Biochemist: The target is a flavodoxin-like domain-containing protein from Methanobrevibacter: MNLIIYFSAEGHTKKAAFKLHELISSEIFEIKTEIPYPDDHKKLLEAAKKQWKNREVVELENDINIDKFDTIYLCYPNWFGTLPLAVASFLKSHDFTDKKITAICTHGGSGLGNSLKDIKKLAAGVNIKGSLAIYSEDIK

The starting binder is a nanobody, numbered sequentially along its chain: QLQLVESGGGLVQAGGSLRLSCTASGSVFIMGWFRQGPGKEREFVAYIVVEVGDIYYADSVKGRFTISRDNAKNTLYLQMNSLKSEDTAVYYCAALNIGRGFGLVWGKGTRVTVSS

Predicted starting complex, target first:
Amino acid sequence: MNLIIYFSAEGHTKKAAFKLHELISSEIFEIKTEIPYPDDHKKLLEAAKKQWKNREVVELENDINIDKFDTIYLCYPNWFGTLPLAVASFLKSHDFTDKKITAICTHGGSGLGNSLKDIKKLAAGVNIKGSLAIYSEDIK
Amino acid sequence: QLQLVESGGGLVQAGGSLRLSCTASGSVFIMGWFRQGPGKEREFVAYIVVEVGDIYYADSVKGRFTISRDNAKNTLYLQMNSLKSEDTAVYYCAALNIGRGFGLVWGKGTRVTVSS
Repeated sequence: MNLIIYFSAEGHTKKAAFKLHELISSEIFEIKTEIPYPDDHKKLLEAAKKQWKNREVVELENDINIDKFDTIYLCYPNWFGTLPLAVASFLKSHDFTDKKITAICTHGGSGLGNSLKDIKKLAAGVNIKGSLAIYSEDIK
Repeated sequence: QLQLVESGGGLVQAGGSLRLSCTASGSVFIMGWFRQGPGKEREFVAYIVVEVGDIYYADSVKGRFTISRDNAKNTLYLQMNSLKSEDTAVYYCAALNIGRGFGLVWGKGTRVTVSS
């Protein structure tokens, strides 16, 4: 059974996740942070950069039980060369034994960065099946 | 612009076979077949996640339909065996474009009619 998980602050990753959802028979889940990120691009970058520099643990507002899903499409933007801290929090909180992840990373020019390496570290037991880097300006 | 060119539709007797083809003009992440029967909503038939090679079938076609892909020709095939009257539909190729203009693309459809 397929699950699409996404985190999106500026909407690009959400659009990509929903386009995937239109073709893949799946459930879809948005990772939501307890403290939302600002809508303004400058304020968003400042908040995200501060969290990154401080090694903050980002608290999540919601969760999903992943036990019934064997295939996960994880959609996230590239932030500072890797996946966002919100995604890190989600990955740490679940057991991915016998789960397959395909990573779908949206970016402004940096590609995947270190995100596959970080997924492997954070998602206990995971099998990374594949990856796709999507240039955010290509998303209609 | 990504284009999908379908072929292979036609009239076939129940129990017969037909092969559909869909050629994509550029890079895709997913390619698949959907169908719309008379008075029905469009429904999933089969798709492949090209990046990883995973293949999925609707329950109604499992064991009868086989999807395959020729990567060199960028072509998706749907082999339909043991056809039934309920398989009568317009069959649409769909793909998720991963090049310029990332998004969903649909073919124009090819009609399959299964006579008893």

All the structures and outcomes we discuss are computed predictions, plausible but unconfirmed by measurement.

What happens with Val49→His and Leu104→Phe in the binder? Val49 grazes target Tyr73, and Leu104 rests against target Glu22 and Leu23.

Structural biologist: Computed binding goes down sharply, so the starting design remains our reference, the best so far. No reliable bound arrangement emerges. Either ring may crowd the interface.

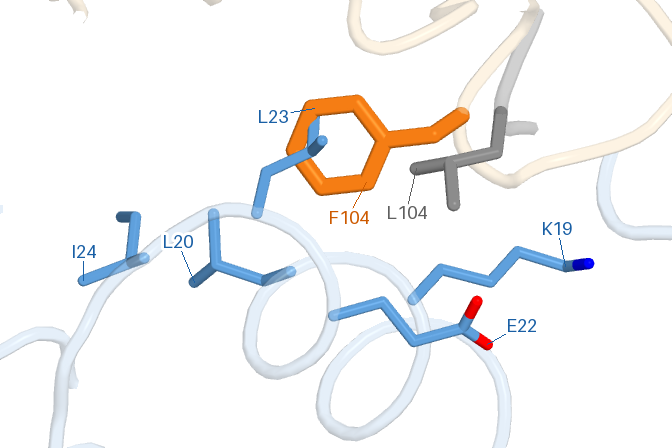
Leu104→Phe is overlaid on the reference pose near target Glu22 and Leu23, with the old side chain gray, the new one orange and target residues blue. Here and below, any dashes link polar atoms that lie close in one sampled model; the discussion ignores those that don't recur across predictions.

Biochemist: And Phe29→Ile with Phe102→Val? Phe29 nestles among target Leu20, Tyr73, Thr102, Ile104 and Leu132. Phe102 meets target Ala16, Lys19, Ile134, Asp138 and Ile139, sharing a backbone hydrogen bond with Asp138.

Structural biologist: The predicted effect is strongly negative, and the binder cannot be placed with confidence. Smaller, branched side chains probably cannot fill these largely nonpolar patches as the rings do.

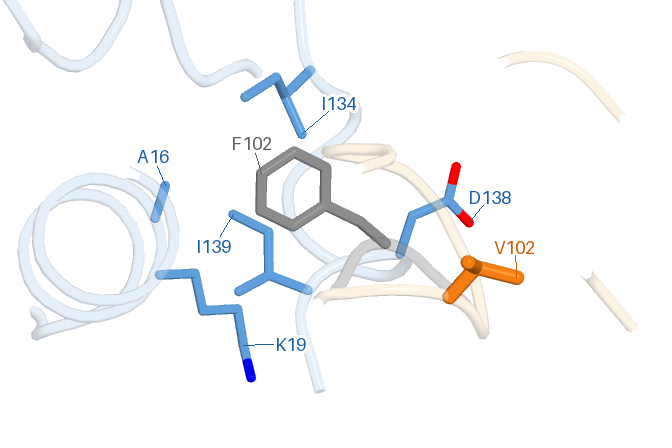
Phe102→Val is overlaid on the reference pose beside target Ala16, Lys19 and Ile134.

Biochemist: What about Phe102→Gln with Leu96→Lys? Leu96 lies against target Lys19 and Leu20.

Structural biologist: Predicted affinity decreases greatly, with no dependable model of the complex. Both changes put polar groups in place of hydrophobic contacts, and the new lysine might also repel target Lys19.

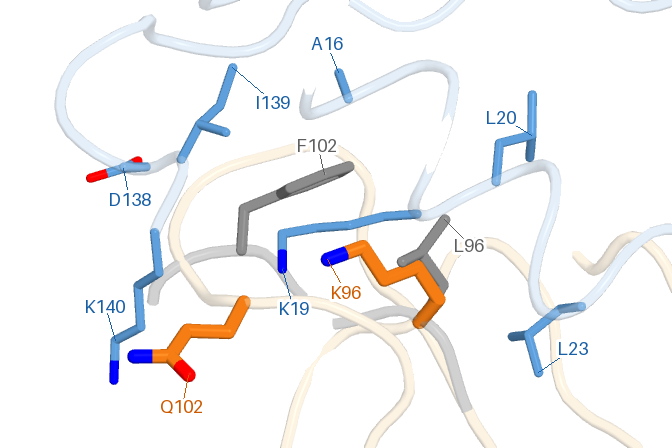
Phe102→Gln and Leu96→Lys are overlaid on the reference pose near target Lys19, Leu20 and Asp138.

Biochemist: How do Val28→Ser and Met31→Glu fare? Neither original residue consistently touches the target.

Structural biologist: This variant is predicted to bind more weakly. The new residues make no lasting contact either, but binder Tyr47 loses its hydrogen bond to the target's Ser25 backbone. The effect may be indirect, through the loop carrying binder Phe29.

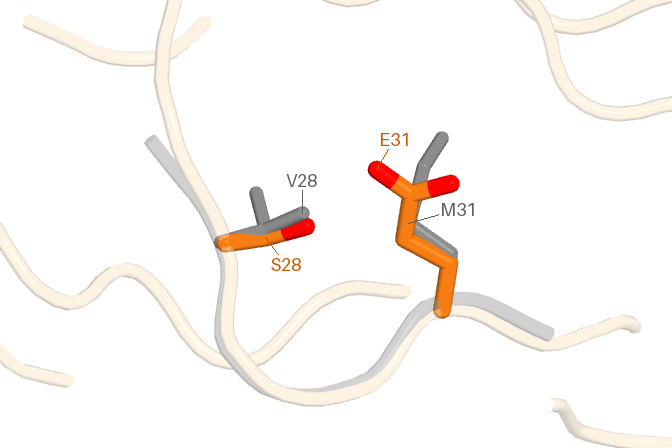
Val28→Ser and Met31→Glu are shown with no target residue near enough to draw.

Biochemist: Take Val49→Trp with Glu51→Thr. Val49 brushes target Tyr73, and Glu51 just reaches target Gly130 and Ser131.

Structural biologist: The calculation strongly disfavors the pair and leaves the binding position uncertain. Tryptophan may be too large here, though its effect cannot be separated from the threonine's.

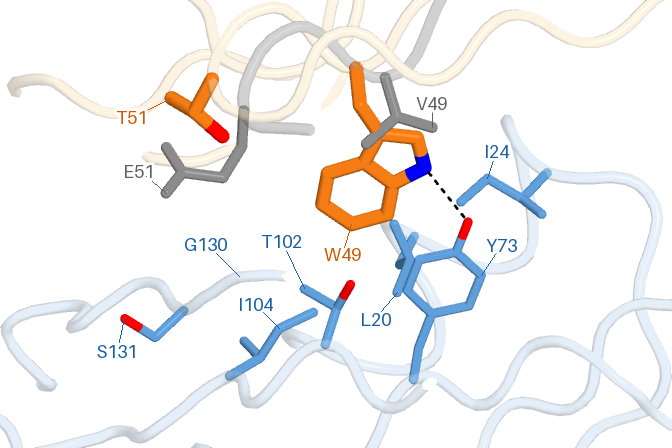
Val49→Trp and Glu51→Thr appear with target Tyr73, Gly130 and Ser131.

Biochemist: And Ile30→Met with Arg100→Tyr? Ile30 sits against target Leu23 and Ile24, while Arg100 skims target Asp138.

Structural biologist: Computed binding goes far down, without a trustworthy structure to inspect. The longer methionine might fit poorly, and tyrosine removes a positive charge near the target's aspartate.

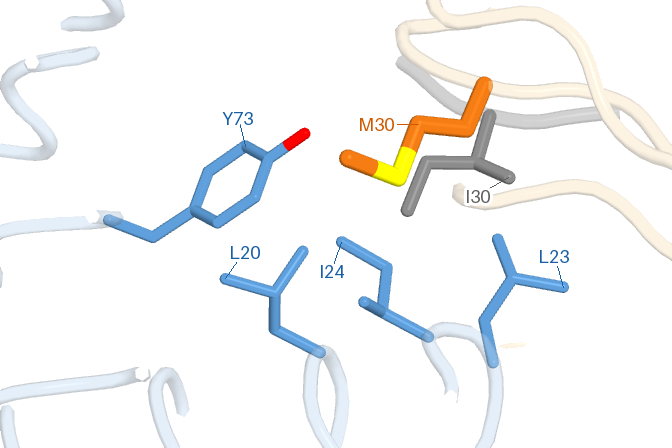
Ile30→Met is shown beside target Leu23 and Ile24.

Biochemist: What of Glu51→Ile and Leu96→Trp? The glutamate lightly touches target Gly130 and Ser131, and the leucine contacts target Lys19 and Leu20.

Structural biologist: That variant is predicted to bind much more weakly, and its placement is unresolved. Tryptophan could be too bulky against the target helix, while isoleucine gives up side-chain hydrogen bonding.

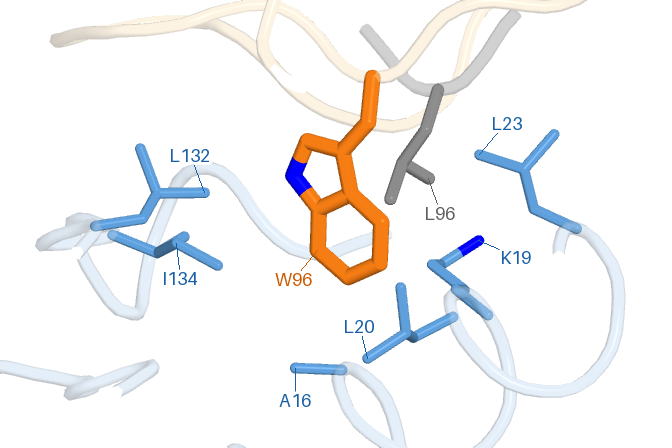
Leu96→Trp appears near target Lys19, Leu20 and Leu23.

Biochemist: How about Val52→Thr and Gly103→Gln? Val52 leans on target Lys129, and Gly103 grazes target Lys19.

Structural biologist: Predicted affinity increases, and this becomes the reference. Both positions keep much the same contacts. Elsewhere, binder Glu51 gains a hydrogen bond to the target's Ser131 backbone. Binder Phe102 trades its contacts with target Asp138 and Ile139 for a hydrogen bond from its backbone to target Lys19. The benefit may come from this resettling, but neither change can be credited alone.

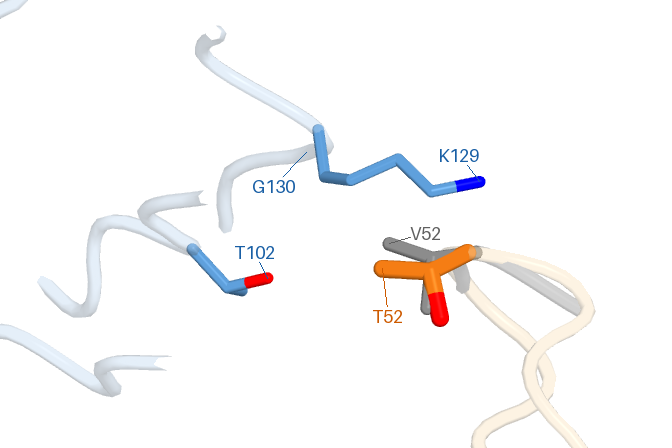
Val52→Thr is shown beside target Lys129 and Gly130.

Biochemist: What follows from Tyr47→Arg and Gly99→Leu? Tyr47 contacts target Ile24 and hydrogen-bonds to the target's Ser25 backbone. Gly99 just reaches target Asp138.

Structural biologist: The predicted effect is negative. Arg47 only brushes target Asn2, Leu23 and Ile24, and Leu99 adds little contact. Binder Asp54 exchanges its salt bridge to target Lys129 for a hydrogen bond to target Tyr73. Flexible arginine probably substitutes poorly for tyrosine's flat ring and hydroxyl.

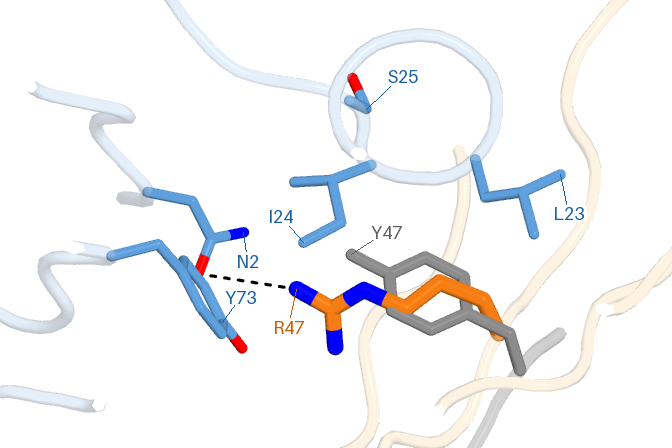
Tyr47→Arg appears with target Asn2, Ile24 and Ser25.

Biochemist: Consider Ile30→Ala, Ile98→Ser and Gln103→Thr. On the target, Ile30 contacts Leu23 and Ile24, Ile98 contacts Leu132, and Gln103 skims Lys19.

Structural biologist: The calculation favors this set, so all three enter the reference. Ala30 only grazes target Leu23, Ser98 still meets target Leu132, and Thr103 now lies against target Lys140. Binder Val49 settles onto target Tyr73, while binder Phe102 loses its hydrogen bond to target Lys19. Trimming bulk may let the surfaces seat better.

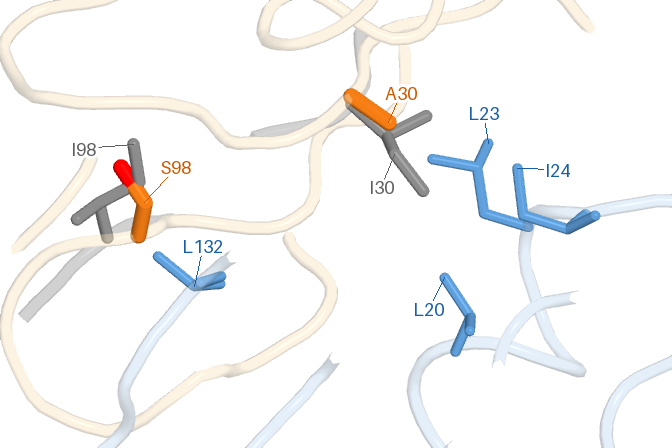
Ile30→Ala and Ile98→Ser are shown with target Leu23, Ile24 and Leu132.

Biochemist: And Ile55→Thr with Gly101→Pro? Ile55 has no persistent target contact, and Gly101 lightly touches target Asp138, Ile139 and Lys140.

Structural biologist: This variant is predicted to bind much more tightly and becomes the reference. Thr55 still makes no consistent contact, but Pro101 presses against target Asp138 and Lys140. Binder Arg100 now rests on target Tyr135 and Asp138, and binder Tyr56 on target Ser25, although binder Val49 and Ser98 loosen their contacts. Proline restricts the backbone and may hold the loop in a shape suited to the target's tail, though Thr55 could also contribute.

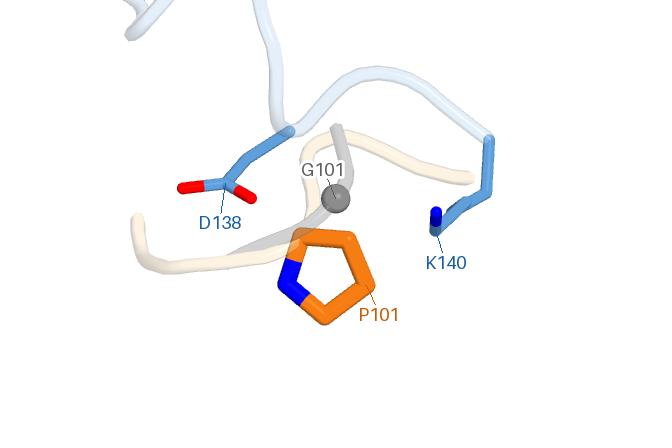
Gly101→Pro appears beside target Asp138 and Lys140.

Biochemist: What about Gly32→Tyr and Leu104→Tyr? Gly32 brushes target Leu23, and Leu104 contacts target Glu22 and Leu23.

Structural biologist: Predicted affinity decreases steeply, and no convincing complex emerges. There may be too little room for added rings around target Leu23.

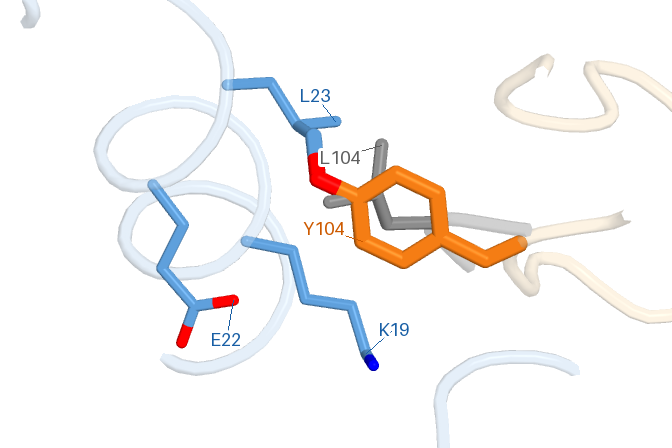
Leu104→Tyr is shown near target Lys19, Glu22 and Leu23.

Biochemist: Then Leu104→Val, at that same spot, with Pro101→Gly? The proline lies against target Asp138 and Lys140.

Structural biologist: Computed binding goes down a long way. Gly101 makes a backbone hydrogen bond with target Asp138 but lacks proline's packing. Val104 keeps target Glu22, but it and binder Tyr47 and Leu96 lose their hold on target Leu23. Binder Arg100 also leaves target Tyr135. A looser loop and a shorter side chain could both matter.

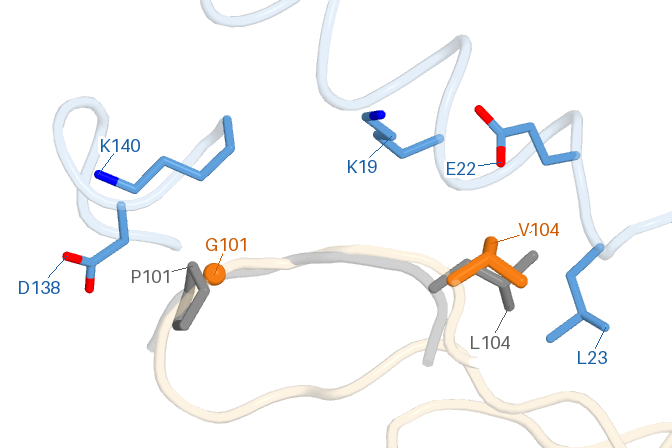
Leu104→Val and Pro101→Gly appear with target Glu22, Leu23, Asp138 and Lys140.

Biochemist: How do Tyr47→Phe and Thr52→Trp compare? In this reference, Tyr47 hydrogen-bonds to target Asn2 and covers target Leu23, Ile24 and Ser25. Thr52 contacts target Lys129.

Structural biologist: They are disfavored by the calculation. Phe47 keeps target Ile24 and Ser25 but loses the other contacts. Trp52 lies along target Lys129 and Gly130, hydrogen-bonding to the former's backbone, while binder Glu51 loses target Gly130 and Ser131. The missing hydroxyl may matter, or tryptophan may displace its neighbor.

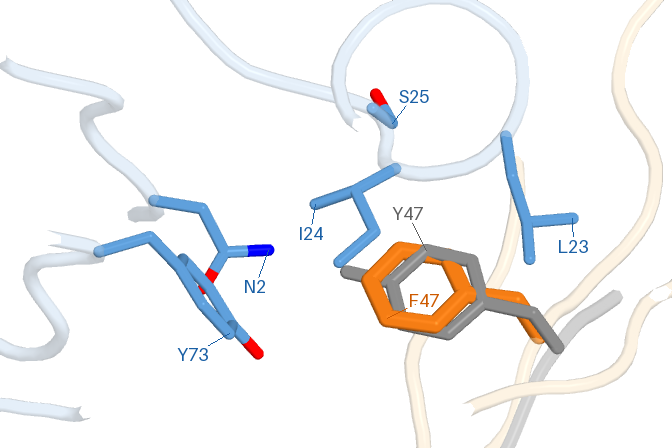
Tyr47→Phe is shown with target Asn2, Leu23, Ile24 and Ser25.

Biochemist: And Gly32→Leu, Tyr47→Gln and Arg100→Asn? Gly32 grazes target Leu23, Tyr47 has those same partners, and Arg100 contacts target Tyr135 and forms a salt bridge with target Asp138.

Structural biologist: The predicted effect is negative and large, leaving the bound geometry undetermined. Crowding from leucine, loss of the ring and loss of the charge pair are all plausible causes.

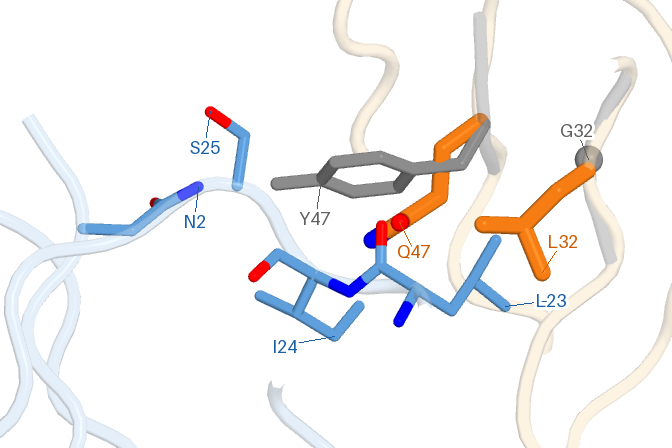
Tyr47→Gln and Gly32→Leu are overlaid on the reference pose near target Asn2 and Leu23.

Biochemist: What of Val49→Trp, Glu51→Asp and Ser98→Met? Val49 skims target Ile24 and Tyr73, and Ser98 skims target Leu132. Glu51 meets target Gly130 and hydrogen-bonds to the target's Ser131 backbone.

Structural biologist: This variant is predicted to bind far more weakly, with no reliable placement. Tryptophan again may not fit, and the shorter aspartate might fail to reach the target strand.

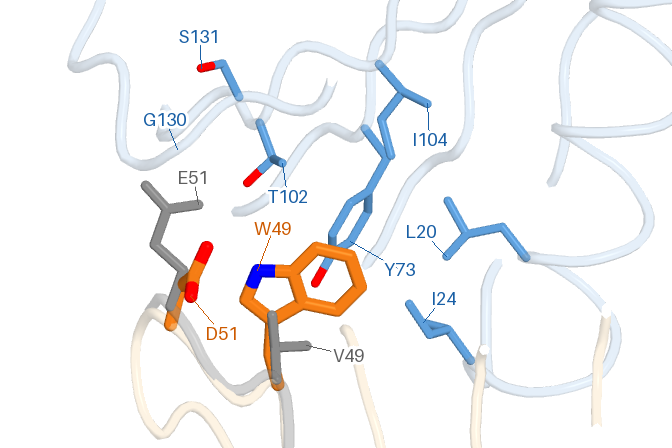
Val49→Trp and Glu51→Asp appear near target Ile24, Tyr73 and Ser131.

Biochemist: How about Tyr47→Thr, Arg100→Asn and Thr103→Trp? Tyr47 spans target Asn2 and Leu23 through Ser25, and Arg100 meets target Tyr135 and Asp138. Thr103 contacts target Lys140 and hydrogen-bonds to its backbone.

Structural biologist: The calculation heavily disfavors them. Thr47 hydrogen-bonds to the target's Leu23 backbone but lacks the ring's contacts. Asn100 touches target Asp138 without a salt bridge, and Trp103 meets target Lys19 and Lys140 without the hydrogen bond. Binder Phe29 also loses target Tyr73. The new contacts apparently cannot repay these losses.

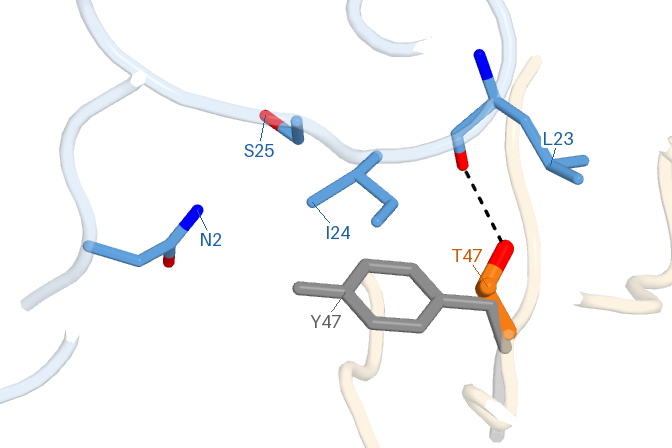
Tyr47→Thr is shown beside target Asn2, Leu23 and Ile24.

Biochemist: And Ala30→Met, Gly32→Leu and Pro101→Lys? Ala30 brushes target Leu23 and Ile24, Gly32 brushes that same leucine, and Pro101 rests on target Asp138 and Lys140.

Structural biologist: Predicted affinity decreases greatly. Met30 and Leu32 make only glancing contact with the target helix, and Lys101 scarcely reaches target Asp138 despite their opposite charges. Binder Phe34 and Tyr47 lose their packing against target Leu23. Added bulk may prop the surfaces apart, while losing proline may slacken the loop.

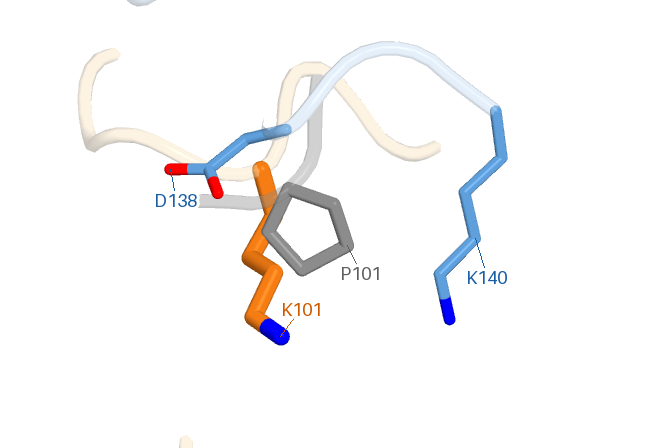
Pro101→Lys appears near target Asp138 and Lys140.

Biochemist: Which design comes out best overall?

Structural biologist: The one carrying Ile30→Ala, Val52→Thr, Ile55→Thr, Ile98→Ser, Gly101→Pro and Gly103→Thr. Its interface is modelled confidently, and it is predicted to bind much more tightly than the start. Its sequence is: QLQLVESGGGLVQAGGSLRLSCTASGSVFAMGWFRQGPGKEREFVAYIVVETGDTYYADSVKGRFTISRDNAKNTLYLQMNSLKSEDTAVYYCAALNSGRPFTLVWGKGTRVTVSS

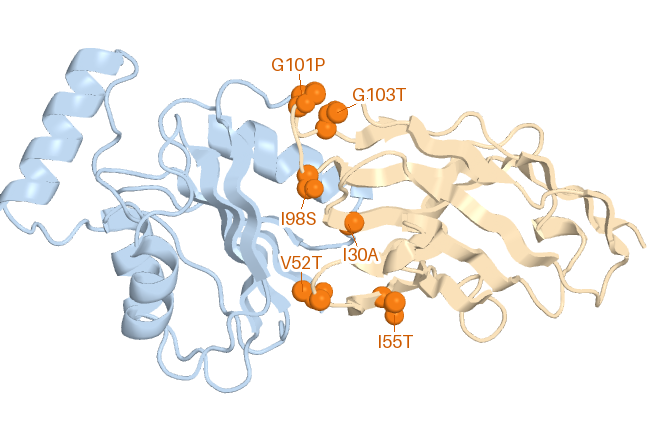
The whole final complex shows the target in pale blue and the binder in pale orange, with side chains that differ from the start as orange spheres.

Biochemist: So what does this target want from a binder?

Structural biologist: The predictions favor a hydrophobic center, with binder Phe29 and Phe102 filling patches between the target's helix and strands, and binder Phe34, Leu96 and Leu104 around target Leu23. At the edges, they favor binder Tyr47, with its ring and its hydrogen bond to target Asn2, binder Glu51 reaching the target's Ser131 backbone, and binder Asp54 pairing with target Lys100. Along the target's Asp138 to Lys140 tail, the preferred binder loop offers a positive charge at Arg100, rigidity at Pro101 and a small hydrogen-bonding side chain at Thr103.

The changes came in groups, so lessons about single positions remain inferences. Still, the predictions favor keeping binder positions 30, 32 and 49 small. They argue against replacing Tyr47, swapping either interface leucine for a larger ring, or exchanging the central phenylalanines for smaller or polar residues.